Side-chain chemistry of a minibinder against an SMc04008-like domain

The site on this SMc04008-like domain-containing protein posed a problem of mixed chemistry, with nonpolar side chains lying among amides and charged groups across several helices and loops. Covering nonpolar surface is generally favorable, but burying a polar group strips away its water, a cost that a well-placed partner must repay. A binder, here a helical protein of 92 residues, had to accommodate both kinds of surface at once. All structures and binding outcomes described here were computed, and experiments would be needed to confirm them.

Target sequence: MATFDELDATTRTELEAAAFRRLLKHLDDNKDVQNIDLMILADFCRNCLSKWLVTAAEQQGTPLEMEAAREYVYGMPYSEWKAHYQGEATPAQLSALNARQAQQKAKAKNKAENKAENKE

Starting binder sequence: SELEEELEELEADIELAEELIEEARKNGVSAVVQHSLDNFTGDSEYHTDMFIRVNNAYQKHGDNVEYLVRELRKYLREVKRERRRVKRRLAQ

This is the structural model for those sequences.
Amino acid sequence: MATFDELDATTRTELEAAAFRRLLKHLDDNKDVQNIDLMILADFCRNCLSKWLVTAAEQQGTPLEMEAAREYVYGMPYSEWKAHYQGEATPAQLSALNARQAQQKAKAKNKAENKAENKE
Amino acid sequence: SELEEELEELEADIELAEELIEEARKNGVSAVVQHSLDNFTGDSEYHTDMFIRVNNAYQKHGDNVEYLVRELRKYLREVKRERRRVKRRLAQ
Repeated sequence: MATFDELDATTRTELEAAAFRRLLKHLDDNKDVQNIDLMILADFCRNCLSKWLVTAAEQQGTPLEMEAAREYVYGMPYSEWKAHYQGEATPAQLSALNARQAQQKAKAKNKAENKAENKE
Repeated sequence: SELEEELEELEADIELAEELIEEARKNGVSAVVQHSLDNFTGDSEYHTDMFIRVNNAYQKHGDNVEYLVRELRKYLREVKRERRRVKRRLAQ
């Protein structure tokens, strides 16, 4: 059986793109999952996916504005998504997010310290 | 370059923090919390730290505008100091 890395670059790119489109459809089927819930769980949200598209476009020299990327990711203008689907963050969600972010900050600090030690 | 990208991120964070201070004075702390959530992308350590400070201020002190503004000004001093360091390295 071929490993994923043994596939040619065009095939890998097409499979990755198909998987990404499936992810967007899954999120669209689950609009009740708030961006803050995703941030609590995994440090990303739909806005992060949108920014990743913008960053990738910049790296290849393709113009793509953040609002155009958001419209693609959300399947509608972001202002419309906010009006219809985005809830207000609850105190419990904000507390959980703060705890998550503090944990991730501590992990980033430890990783940076280990990297500096290894260069010695 | 990596330093040029870092500078762009720092400039964006400074601009957003200044917007949040004005938002806090105009519309209160809960509006700033929502505004910061709408702009969260996770791009950098400083971007994430701004968001943490906003959420912490709201969690601990509620709609205390003066406390949030003080925290955001403290944040701005830190980011502007780092911006100066990056600019110096780019000039070398």

Each variant was made from, and compared with, the parent sequence, meaning the best design up to that point.

1. The predicted effect of Y58M on binding, judged against the parent sequence, was neutral. Y58, in the binder's third helix, had rested against target L94, whereas methionine found no lasting contact. Losing the aromatic ring at no apparent cost suggested that this packing contributed little. The parent sequence kept its tyrosine.

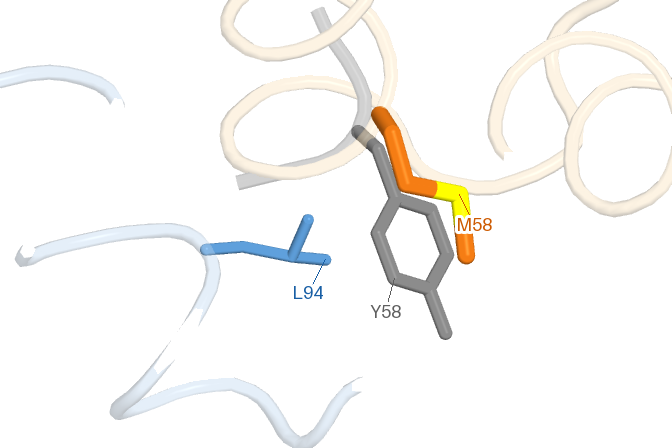
Y58M is shown beside target L94, with the old side chain in gray, the new one in orange and the target residue in blue. These views use one predicted model apiece and draw its polar contacts as dashes; only those that persist from model to model count as bonds in the text.

2. When D38T was introduced, the prediction was looser binding. D38, in the binder's second helix, had formed a salt bridge with target K82, a hydrogen bond to target Q86, and backbone hydrogen bonds to target N47 and R70. With threonine, the binder could not be placed reliably on the target. Removing the negative charge probably undermined this polar network, and the edit was dropped.

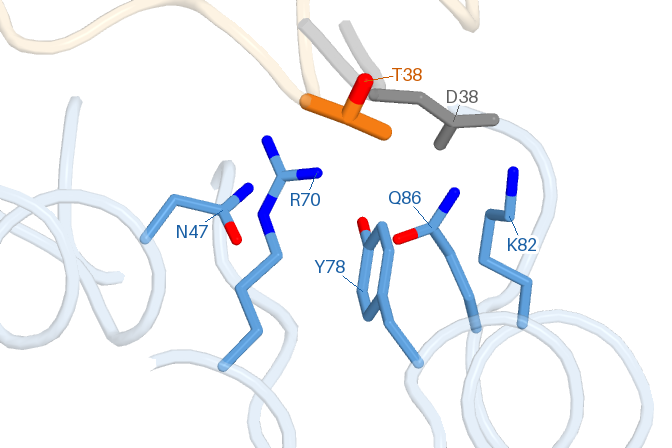
D38T is shown with target N47, R70, Y78, K82 and Q86.

3. With the parent sequence as the baseline, N64D left predicted affinity about where it was. Position 64 lay in a binder loop, and neither asparagine nor aspartate engaged the target steadily. The two are nearly the same size, and the added charge was presumably accommodated by water. N64 was retained.

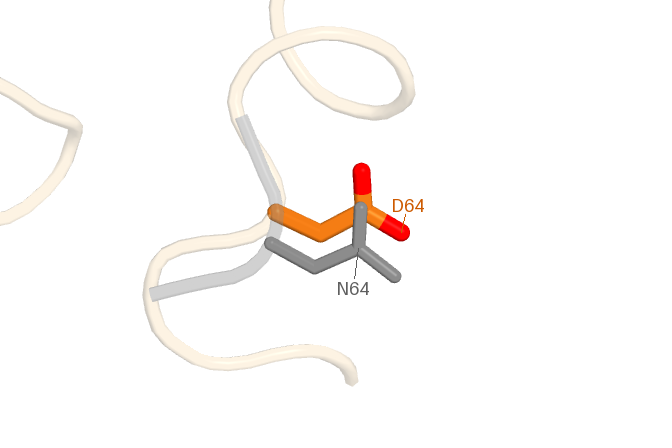
N64D is shown with no target residue near enough to be drawn.

4. Modelled binding of the target after D38S deteriorated. No trustworthy arrangement of the complex emerged, so the serine's contacts could not be read. Serine is small and lacks threonine's branch, which made branching alone an unlikely explanation for the earlier result. Neither hydroxyl group could reproduce the aspartate's salt bridge with target K82, and D38 stayed.

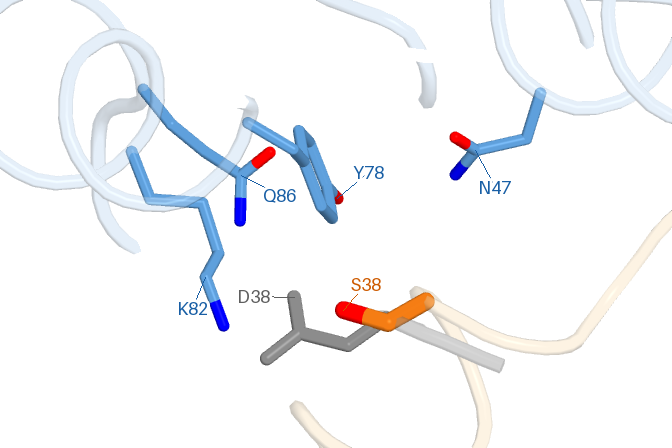
D38S is shown with target N47, Y78, K82 and Q86.

5. The computed effect of D38R, judged against the parent sequence, was a reduction in binding. Arginine put a long, positive side chain where aspartate had sat near target K82 and R70, and the binder's placement was again uncertain. Repulsion may have contributed, but the simplest inference across threonine, serine and arginine was that the site favored the carboxylate all of them lacked. The edit was not kept.

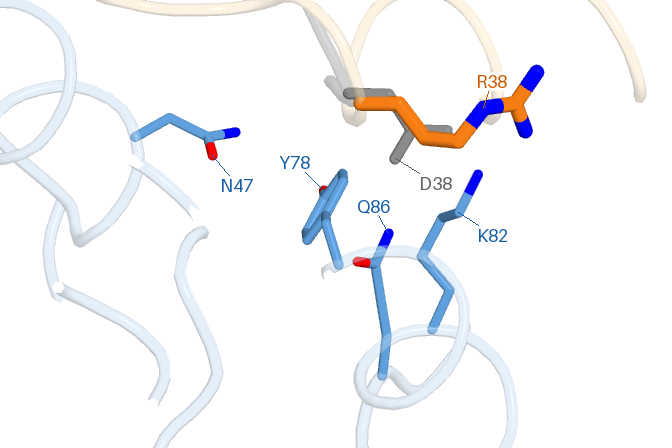
D38R is shown with target N47, Y78, K82 and Q86.

6. When Q59L was introduced, the prediction was tighter binding. In the binder's third helix, Q59 had hydrogen-bonded to the backbone of target P91 and lain against target L94 and S95. Leucine gave up that bond and packed against P91, L94 and S95, while binder I52 gained a backbone hydrogen bond to target N98. A nonpolar side chain probably suited the proline and leucine surface better than an amide, which is costly to remove from water. Q59L entered the parent sequence.

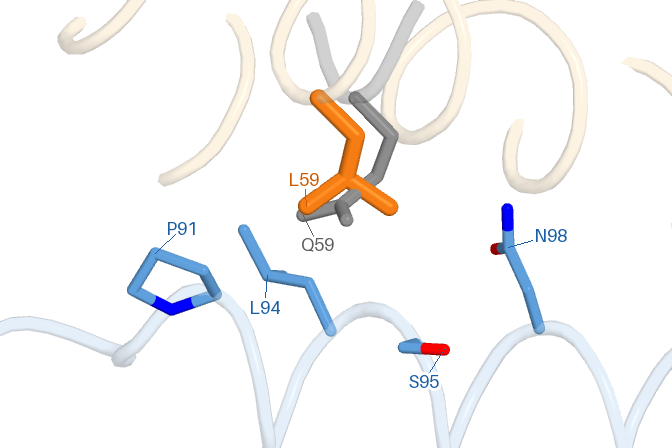
Q59L is shown with target P91, L94, S95 and N98.

7. With the parent sequence as the baseline, E45R+L59F sharply lowered predicted affinity. Both positions lay in the binder's third helix, where E45 had no steady partner and L59 had covered target P91, L94 and S95. The variant yielded no dependable bound structure. Phenylalanine may have been too bulky, or the charge reversal may have disturbed the binder or its approach to the target, but the edits were not tested separately. Neither was carried forward.

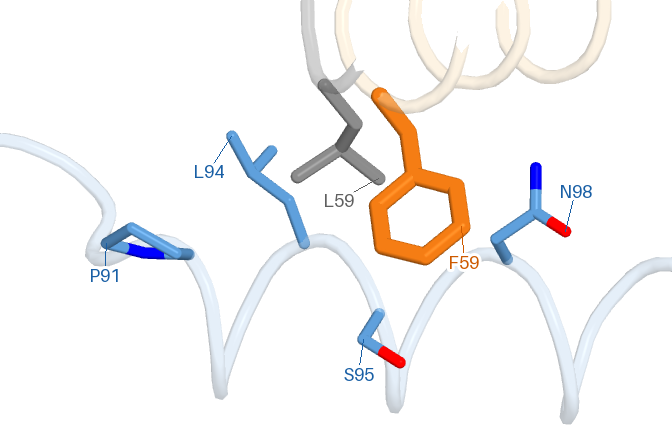
The L59F edit is shown with target P91, L94, S95 and N98.

8. Modelled binding after D43E remained comparable. The binder's loop residue D43 had formed a salt bridge with target K51 in the starting design, but had no persistent contact in the current parent sequence. Glutamate, with the same charge and an extra methylene group, only grazed target K51 and W52. The longer reach apparently bought nothing, and aspartate remained.

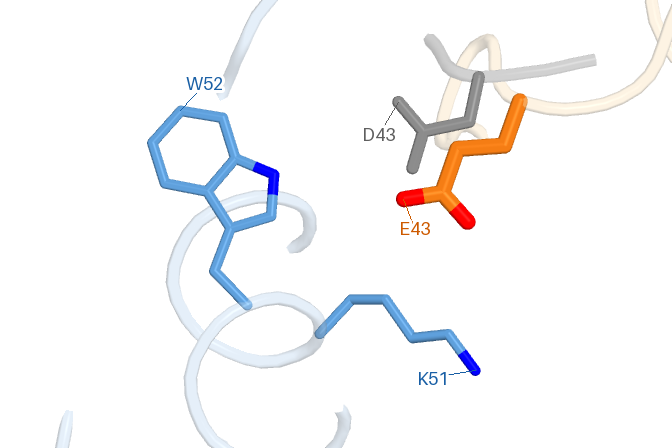
The binder edit D43E is shown with target K51 and W52.

9. The predicted effect of E2N on binding, judged against the parent sequence, was neutral. E2, at the beginning of the binder's first helix, had made a salt bridge with target K115, and asparagine held no steady contact in its place. Ion pairs near chain ends are often mobile and well hydrated, which may explain why this one was dispensable. The parent sequence was unchanged.

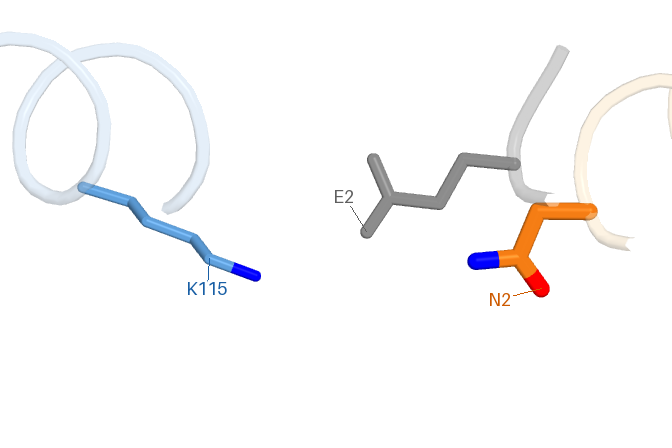
E2N is shown with target K115.

10. When L37F was introduced, predicted binding held steady. L37, in the binder's second helix, had leaned on target I36, and the larger ring reached target N35, I36, M39 and L97. Binder F51 also gained packing against target L97, but binder D38 lost its packing with target Y78, as did binder F40 with target C48. The gains and losses may have cancelled, a reason to look beyond the edited residue when judging a variant. L37 was kept.

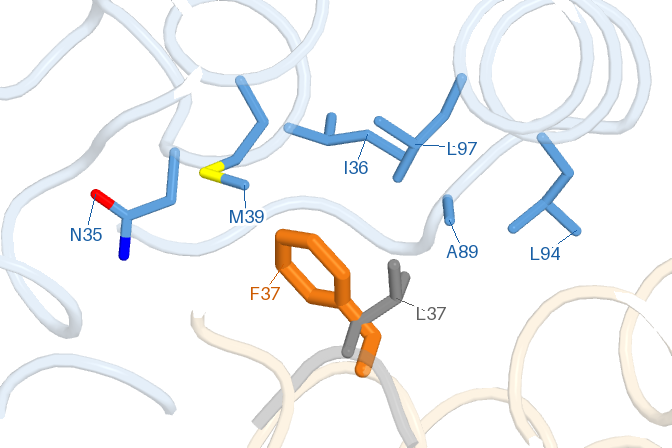
L37F is shown with target N35, I36, M39, A89, L94 and L97.

11. With the parent sequence as the baseline, V33F+F40Y lowered predicted affinity. In the binder's second helix, position 33 extended its contact from target L94 to I36 and A89 as well. In the following binder loop, F40 had touched target M39, D43, C48 and Q101, of which tyrosine retained only M39 and C48. Binder L37 also left target I36, and binder I52 and N56 lost their hydrogen bonds to target N98. Added bulk may have shifted the binder, though neither edit could be blamed individually. Both were dropped.

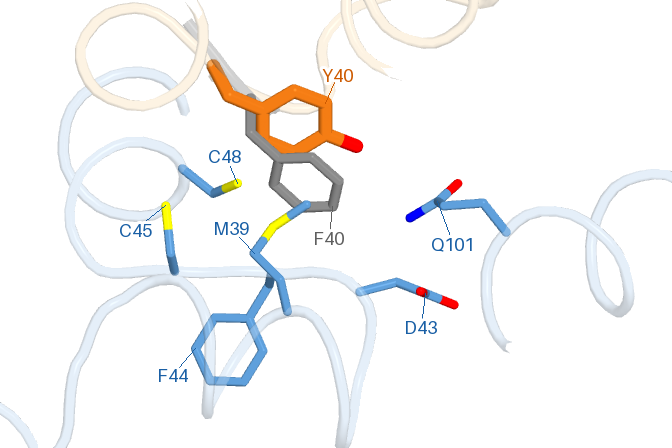
The F40Y edit is shown with target M39, D43, F44, C45, C48 and Q101.

12. Modelled binding after L37I remained comparable. Moving the branch of this second-helix side chain closer to the backbone exchanged contact with target I36 for contact with target M39, and binder I52 lost its backbone hydrogen bond to target N98. Together with L37F, this suggested that position 37 tolerated several nonpolar shapes. Leucine again stayed.

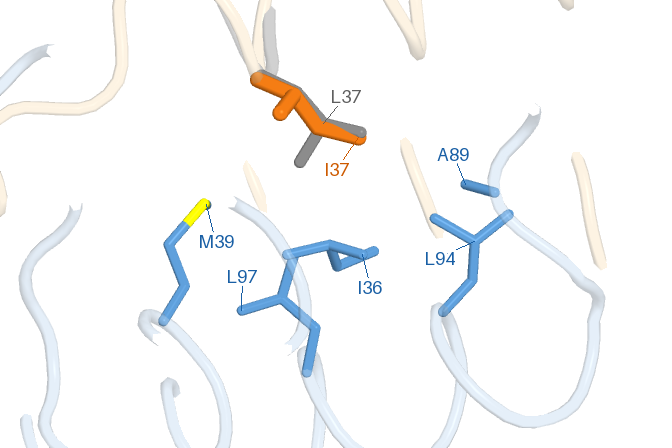
L37I is shown with target I36, M39, A89, L94 and L97.

13. The computed effect of Q34I+N55Y, judged against the parent sequence, was a large reduction in binding. Q34, in the binder's second helix, had merely brushed target Q86, while N55, in the third, had both packed against and hydrogen-bonded to target N98. The variant could not be positioned with any certainty. Replacing a compact amide partner with a large ring was a plausible cause, but a contribution from Q34I could not be excluded. Neither edit was kept.

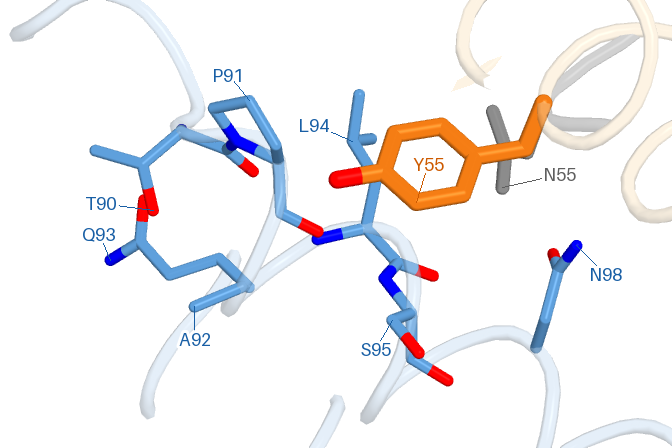
N55Y is shown with the variant laid onto the earlier design's pose, beside target residues including P91, L94, S95 and N98.

14. When E2W was introduced, predicted binding was essentially unchanged. Tryptophan replaced the first-helix salt bridge to target K115 with a glancing contact on the same lysine. Since a small amide and a large aromatic group had both fared about as well as glutamate, binder position 2 appeared to matter little. E2 remained.

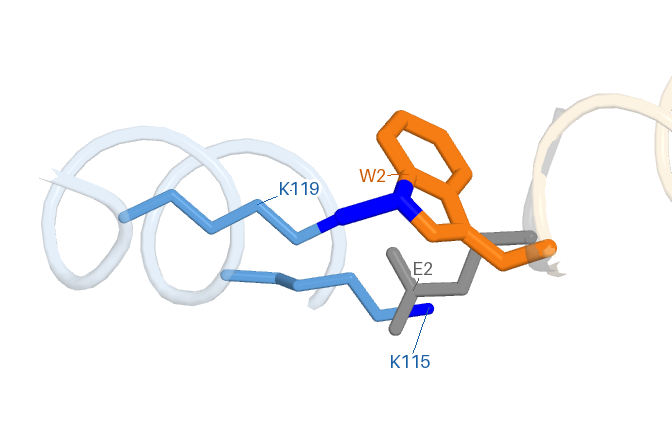
E2W is shown with target K115 and K119, with the old binder laid onto the new pose.

15. With the parent sequence as the baseline, E8K+S30K raised predicted affinity. Neither E8, in the binder's first helix, nor S30, in its second, had engaged the target steadily. K8 now formed a salt bridge with target E58, while K30 lay against target E88 and formed a salt bridge with it. Long, positive side chains apparently reached acidic groups that had gone unused, although each edit's share of the gain was unknown. Both joined Q59L in the parent sequence.

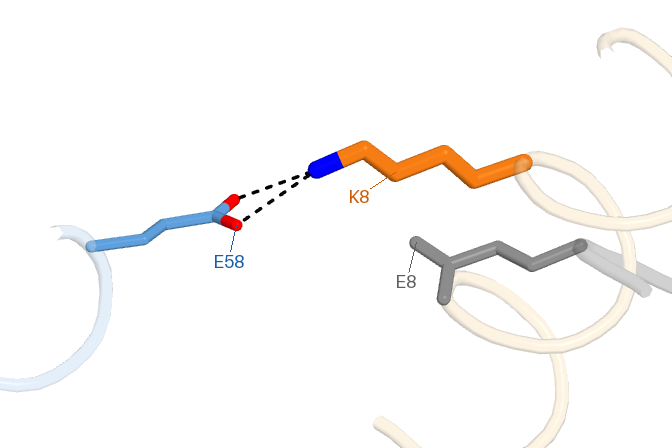
The E8K edit is shown with target E58.

16. Modelled binding after F51M improved greatly. F51, in the binder's third helix, had packed against target M39 and L97 in the starting design, but in the current parent sequence it only skimmed target N98. Methionine settled against M39 and L97. Binder L37 gained packing with target L94 and binder T41 with target N47, while binder K30 lost its packing with target E88 but kept the salt bridge. A flexible, unbranched side chain probably fitted this nonpolar patch better than a rigid ring and let other residues seat more closely. F51M was carried forward.

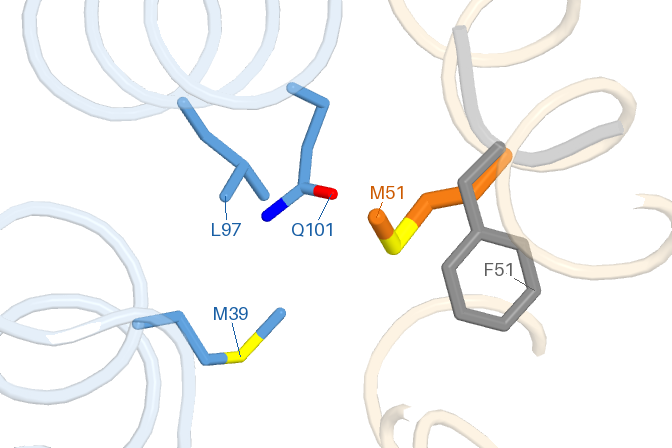
F51M is shown with target M39, L97 and Q101.

The best design overall carried E8K+S30K+F51M+Q59L. It was predicted to bind far better than the starting design, and its interface was modelled with confidence.

Final binder sequence: SELEEELKELEADIELAEELIEEARKNGVKAVVQHSLDNFTGDSEYHTDMMIRVNNAYLKHGDNVEYLVRELRKYLREVKRERRRVKRRLAQ

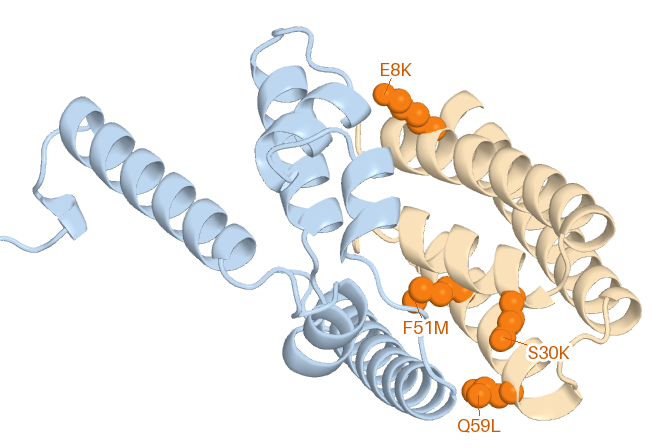
The whole final complex is shown with the target in pale blue, the binder in pale orange and the side chains that differ from the start as orange spheres.

For the polar part of this site, the predictions favored aspartate at binder position 38, where it met target N47, R70, Y78, K82 and Q86. They were also consistent with keeping binder N55 and N56 as amide partners for target N98, although neither was tested alone. Lysines at binder positions 8 and 30, facing target E58 and E88, were favored as a pair.

For the nonpolar part, the predictions favored fit over size: methionine at binder position 51 against target M39 and L97, and leucine at binder position 59 against target P91, L94 and S95. Binder V33, L37 and F40 supplied further packing, with isoleucine or phenylalanine also tolerated at 37. The edits tried at binder positions 2, 43, 58 and 64 made little difference. The predictions argued against removing the carboxylate at 38 and, less certainly because those edits came in pairs, against placing larger aromatic side chains at binder positions 33, 40, 55 and 59.